Swaps in a minibinder against a ferric uptake regulation protein

A tyrosine on one of the target's helices marks this site, flanked by arginines, with an isoleucine a turn away and strands and loops alongside. The target is a ferric uptake regulation protein from candidate division KSB1, and the binder is a helical protein of 73 residues. All structures and binding effects here are computed predictions, not laboratory measurements.

Target: MVAQIKKQYLNYLKTNNLKSSKRRDFIFDFILQKKGHFTIDDLYQKLLVIDPDIGIATIYRTIRLLVDCGILTEHTFGEKKGYFELANSHLSHHGHLICIKCGKIIEFDNELIENYQEVLKKKYNFKIQSYKFEVYGICREC

Starting binder: GLIAMYKAELERLFPRSERLKMRIISLRAQAAMSGGEERERLNRQIESLMGEKRATDARIDEALALLEAAEND

The tyrosine is target Y60. The binder meets it with L10, E11 and F14 from helix 1, and L64 and L67 from helix 2. Target residues are always marked as such. Each variant is built on the best design so far and compared with it.

L67A+E68D+E71L changes the end of helix 2. L67 packs on target I56, A57 and Y60, E68 forms a salt bridge with target R61, and E71 rests on target G55 and I56 while hydrogen bonding to the backbone of target I56 and A57. In this variant, the interaction with the target is predicted to weaken, and no reliable pose emerges. Lost nonpolar bulk, a shorter acid and lost hydrogen bonds could each contribute. The starting design stays.

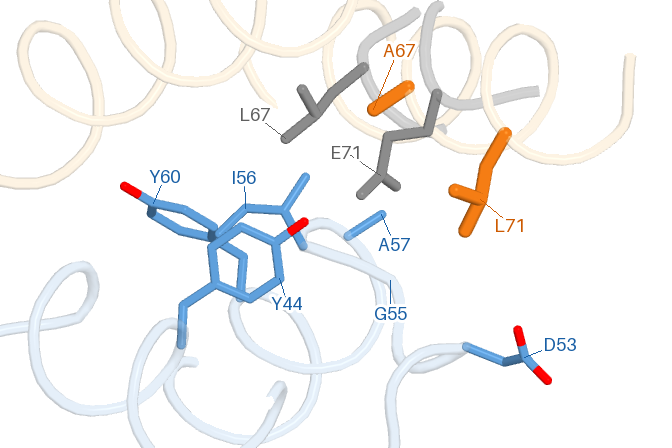
E71L and L67A near target G55, I56, A57 and Y60, with old side chains gray, new ones orange and target residues blue. Here and below, any dashes link polar atoms that lie close in one sampled model; the text goes by what most predictions agree on, which may be fewer bonds.

In L10Y+R19P+L67D, the swaps replace both leucines' contacts with target Y60 and an R19 that only grazes target T76. Note: this set is expected to weaken the complex greatly, and it is dropped. The binder's placement becomes uncertain. Aspartate would put a charge against a nonpolar patch, proline may disturb helix 1 and tyrosine may crowd the interface, but their effects cannot be separated.

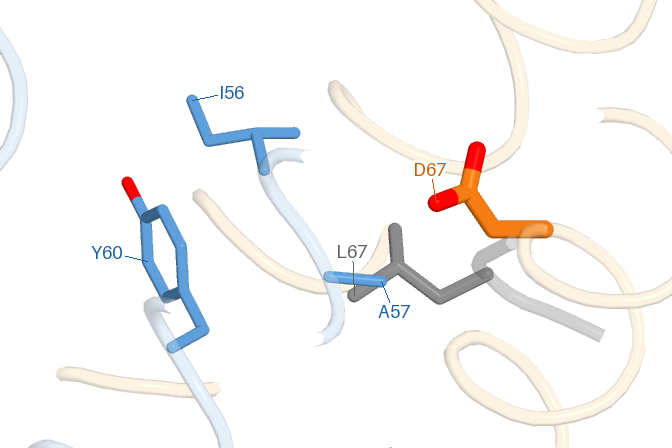
L67D beside target I56, A57 and Y60.

E68Q removes the charge that pairs with target R61. With E68Q, the predicted association seems to hold. Q68 hydrogen bonds to the same arginine, and R19 reaches the backbone of target G78. A neutral polar group of the same length is apparently enough here. With no clear gain, E68 is retained.

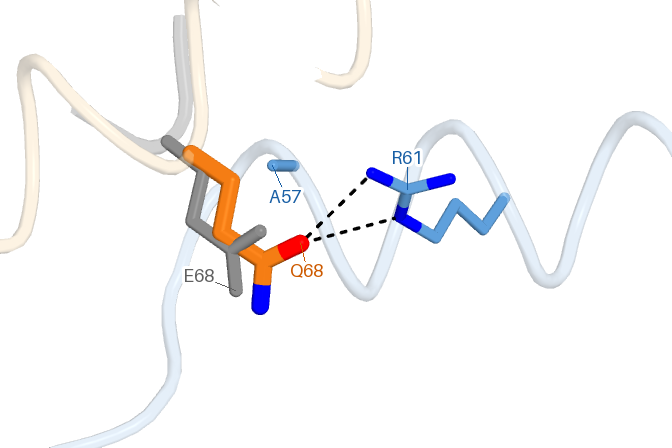
E68Q beside target A57 and R61.

F14L+E71D shrinks the ring lying on target Y60 and R64 and shortens the acid that reaches the backbone of target I56 and A57. In this variant, the modelled interaction is much weaker, with no dependable pose. Leucine may cover too little surface, or aspartate may fall short of the backbone. Neither swap is kept.

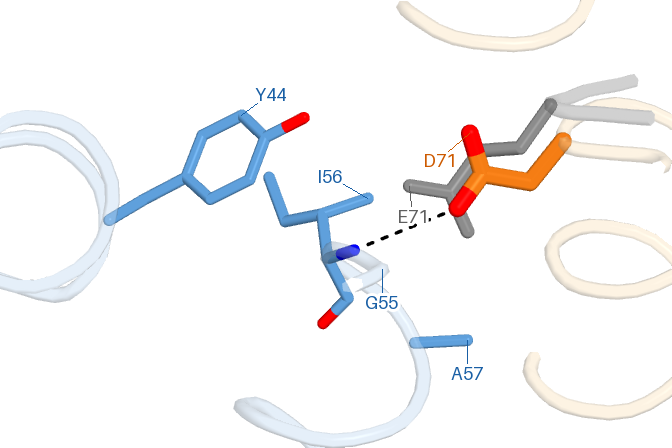
E71D near target Y44, G55, I56 and A57.

E11L+E18K+L67F replaces E11, which hydrogen bonds to target Y60, E18, which sits near the like charge of target E74, and L67 on the patch around target I56. Note: the combination is expected to weaken the complex sharply and is set aside. No pose can be trusted. Any charge relief from lysine may be outweighed by the lost hydrogen bond or an oversized ring at 67.

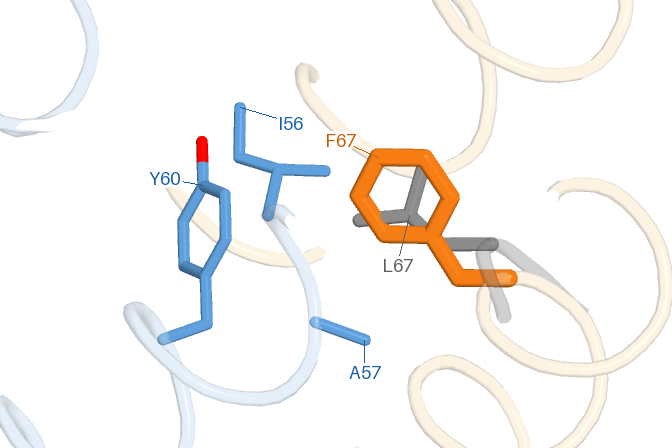
L67F beside target I56, A57 and Y60.

P15Q replaces a helix 1 proline that packs on target T76. With P15Q, the predicted association seems to improve. Q15 keeps that contact and hydrogen bonds to the backbone of target K80. K7 now touches target Y60, and E11 bonds to the backbone of target G82, though it also takes E18's place near the charge of target E74. Glutamine's reach into the loop probably helps, as may removing a proline from a helix. This becomes the best design so far.

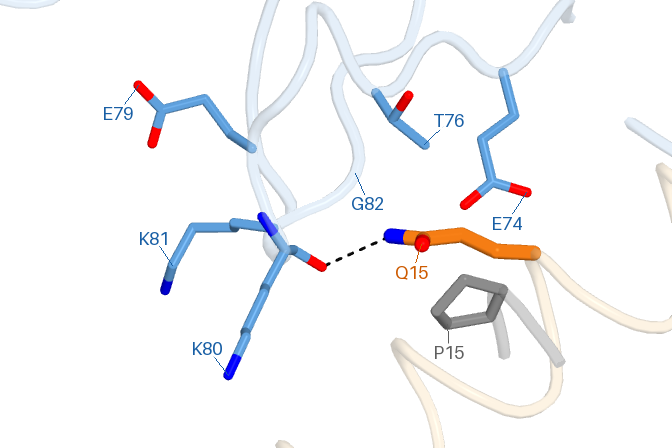
P15Q near target T76, K80, K81 and G82.

E18Y+E68V swaps an acid at the fringe of target V67 and E74, and another that packs on target A57 and pairs with target R61. In this variant, the interaction is predicted to weaken. Y18 settles on target V67, T73 and E74, and F14 gains packing, but V68 hardly reaches the target and E11 loses its bond to target Y60. The lost polar contacts may outweigh the added surface. Both glutamates stay.

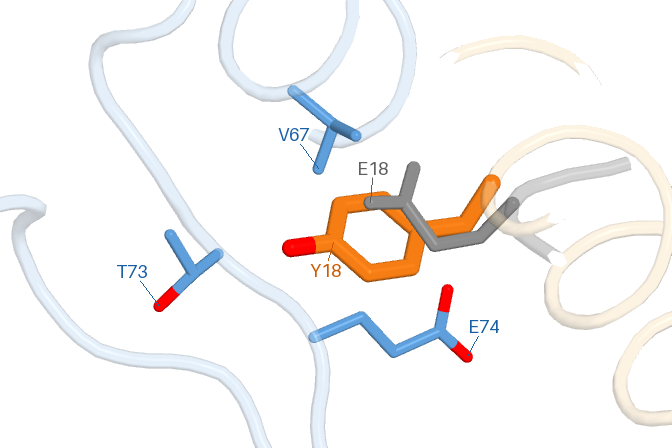
E18Y beside target V67, T73 and E74.

I25E+A63V+L64I changes I25 and A63, which have no lasting target contact, and L64, which packs on target Y60 and R61. Note: these swaps are expected to strengthen the complex, and all are carried forward. I64 keeps the same partners, while E25 and V63 remain off the interface. F14 gains target F84, and the backbone of D57 hydrogen bonds to target R64. The helices may seat slightly differently, but no single swap can be credited.

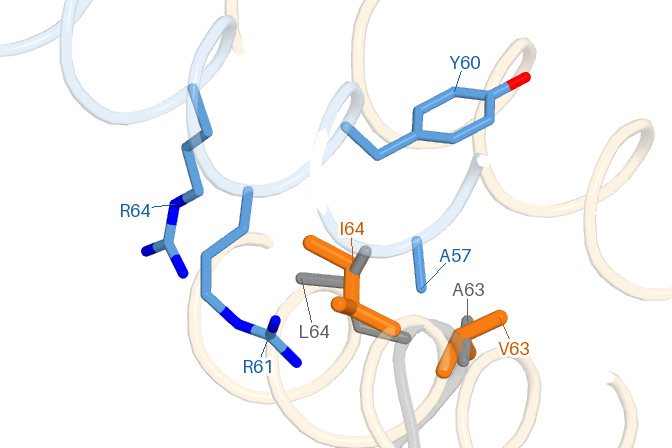
L64I and A63V near target A57, Y60, R61 and R64.

E11P+F14D+D61E alters E11, bonded to target Y60 and the backbone of target G82, F14, nestled among target Y60, I63, R64 and F84, and D61, paired with target R64. With this set, the predicted association seems to deteriorate badly, leaving no credible pose. A charge in a largely nonpolar pocket and a proline within helix 1 are likelier causes than the longer acid at 61. The set is discarded.

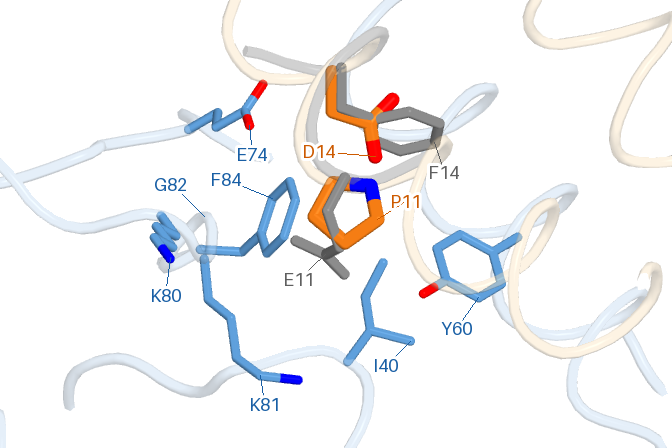
F14D and E11P, laid onto the earlier design's pose, near target Y60, E74, G82 and F84.

In K7R+Q15H+E71I, the outgoing K7 pairs with target D41 and packs on target I56 and Y60. Q15 holds the loop at target T76 and K80, and E71 binds the backbone of target I56 and A57. The computed interaction is greatly weakened in this variant, which is not kept. R7 retains only the salt bridge, and I71 just brushes target I56. H15 packs on target E74 and K81 and bonds to target T76, but E11's hydrogen bonds go. Losing the grip around target I56 is a plausible cause.

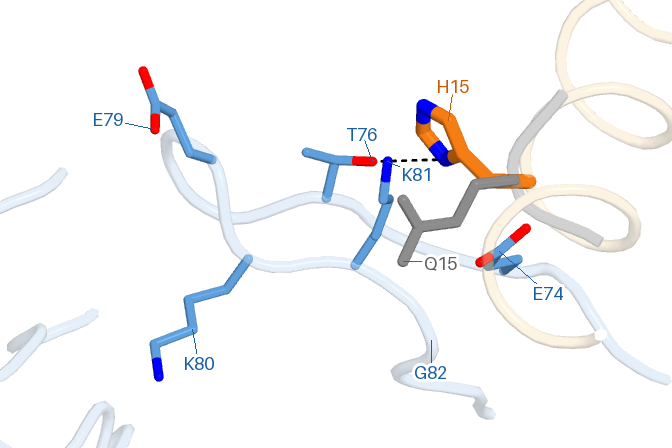
Q15H near target E74, T76, K80 and K81.

E18W+E68I removes the acid near target E74 and the one touching target A57 and R61. Note: the pair is expected to weaken the complex markedly and is dropped. W18 covers target V67, T73 and E74 and bonds to the backbone of the last. I68 touches target A57 but offers the arginine no polar partner, while E11 loses its bond to target Y60 and E71 its bond to target A57. As with E18Y+E68V, new packing seems not to repay lost polar contacts.

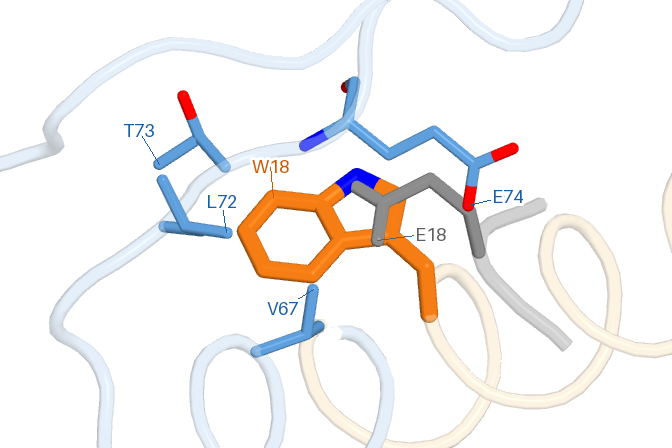
E18W beside target V67, T73 and E74.

Q15W+D57N replaces the glutamine on target T76 and K80 and the aspartate whose backbone bonds to target R64. With these swaps, the predicted association seems to improve. W15 spreads over target E74, H75, T76 and K81, and its backbone hydrogen bonds to target E74. N57 packs on target R64 and I64 gains target A57, although E11 loses its hydrogen bonds. The broad indole plausibly suits this strand and loop surface, but its share is not isolated. The pair joins the best design so far.

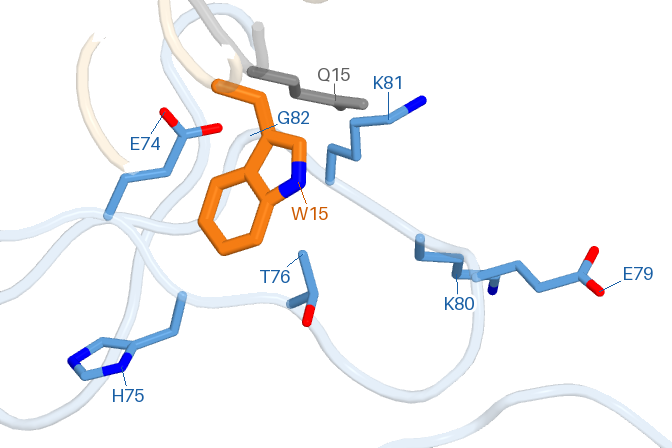
Q15W near target E74, H75, T76 and K81.

N57Q lengthens the amide that packs on target R64. In the N57Q variant, the interaction is predicted to weaken, so N57 stays. Q57 keeps the packing and adds hydrogen bonds to target R64 and D68. These contacts do not explain the decline.

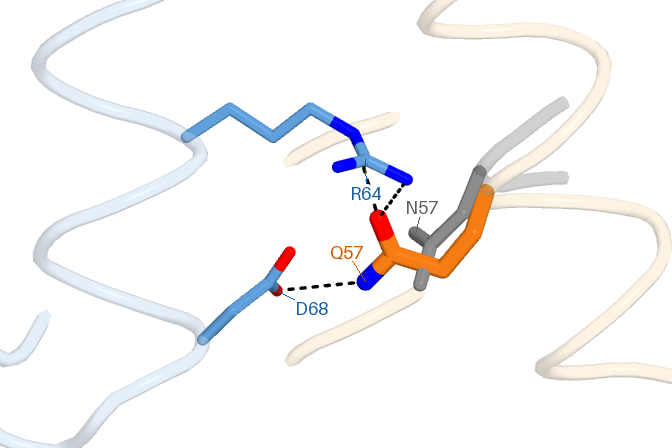
N57Q beside target R64 and D68.

L10F+F14Y enlarges L10, on target Y60, and adds a hydroxyl to F14, among target Y60, I63, R64 and F84. Note: this pair is expected to weaken the complex severely and is not adopted. The binder has no well-defined pose. There may be too little room for a ring at 10, or no partner for a buried hydroxyl at 14.

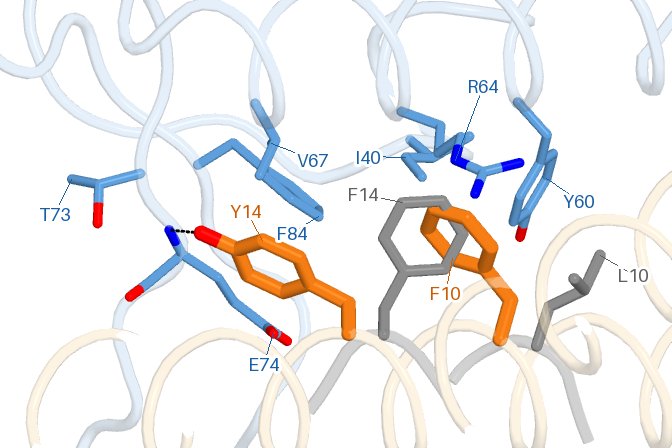
F14Y and L10F near target Y60, R64, V67 and F84.

E18R reverses the charge of a residue packed on target E74. With E18R, the predicted association seems to deteriorate sharply, and E18 stays. R18 packs on target E74 and bonds to its backbone, but forms no salt bridge. W15 loses its backbone bond to that residue, E11 leaves target K81 and F14 leaves target I63. The arginine may unsettle its neighbors on helix 1, despite the apparently favorable charge.

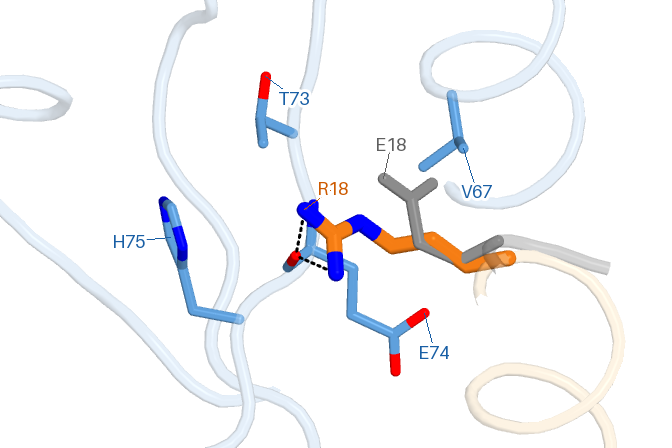
E18R near target V67, T73, E74 and H75.

E18N+N57E+I64L changes E18 on target E74, N57 on target R64, and I64 on target A57, Y60 and R61. In this variant, the modelled interaction is weaker. E57 forms a salt bridge and a backbone bond with target R64, but N18 makes only glancing contact, L64 misses target A57 and F14 loses target F84. The reduced packing may cost more than the new charge pair gives. None of the swaps is kept.

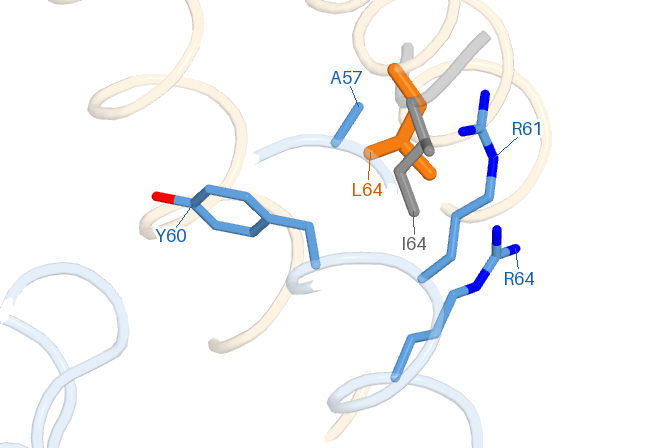
I64L beside target A57, Y60, R61 and R64.

W15A+D61N+I64A removes the indole lying across target E74, H75, T76 and K81, the charge paired with target R64, and most of the side chain on target A57, Y60 and R61. Note: this set is expected to weaken the complex greatly and is dropped. The binder shifts, with A15 off the target, N61 on target R61, and A64 touching only target A57 and Y60. F14, S17 and E18 make new contacts with target R64, while K7 loses its packing. Losing so much bulk along with a salt bridge probably unseats the helices.

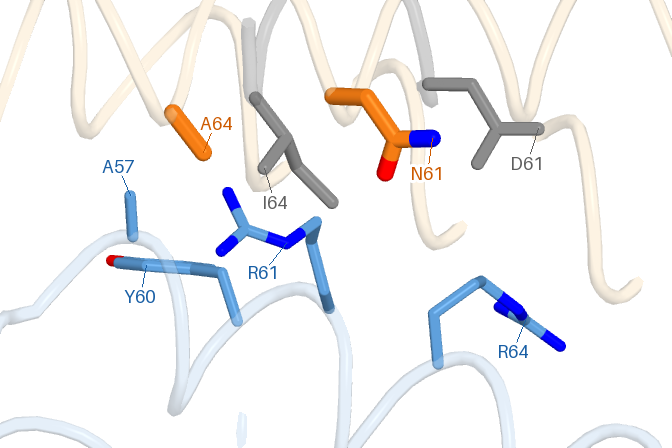
I64A and D61N near target A57, Y60, R61 and R64.

The best design overall carries P15W+I25E+D57N+A63V+L64I relative to the start. It is predicted to bind far better, with a confidently modelled interface.

Final binder: GLIAMYKAELERLFWRSERLKMRIESLRAQAAMSGGEERERLNRQIESLMGEKRATNARIDEVIALLEAAEND

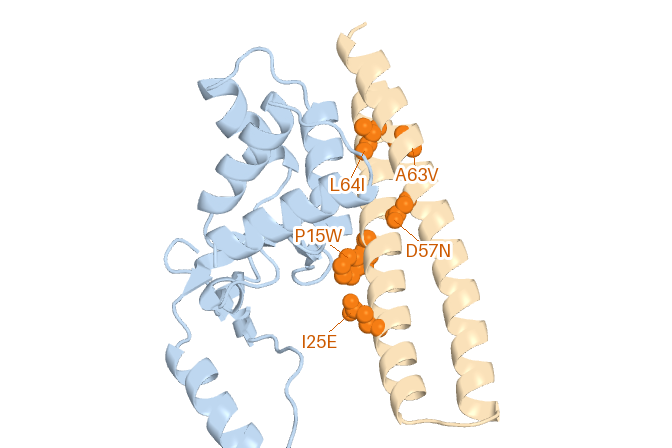
The whole final complex, with the target pale blue, the binder pale orange and side chains that differ from the start as orange spheres.

The predictions favor a close-fitting nonpolar core around target Y60, made of L10, F14, I64 and L67, with F14 also reaching target I63 and F84. Position 15 does well with a side chain that reaches the strand and loop around target T76: glutamine improves on proline, and tryptophan features in the best design. Around this core, the favored arrangement has K7 paired with target D41, D61 with target R64, and E71 against the backbone of target I56 and A57. Position 68 suits glutamate or glutamine facing target R61, and position 57 prefers asparagine to glutamine.

The predictions argue against changing the size or polarity of residues 10, 14 and 67, adding prolines to helix 1, or putting nonpolar residues at 68 and 71, although this evidence comes from combined swaps. Arginine at 18 is unfavorable on its own, and no variant replacing E18 comes out ahead. Extra hydrogen bonds or packing at the rim do not by themselves make a better predicted binder.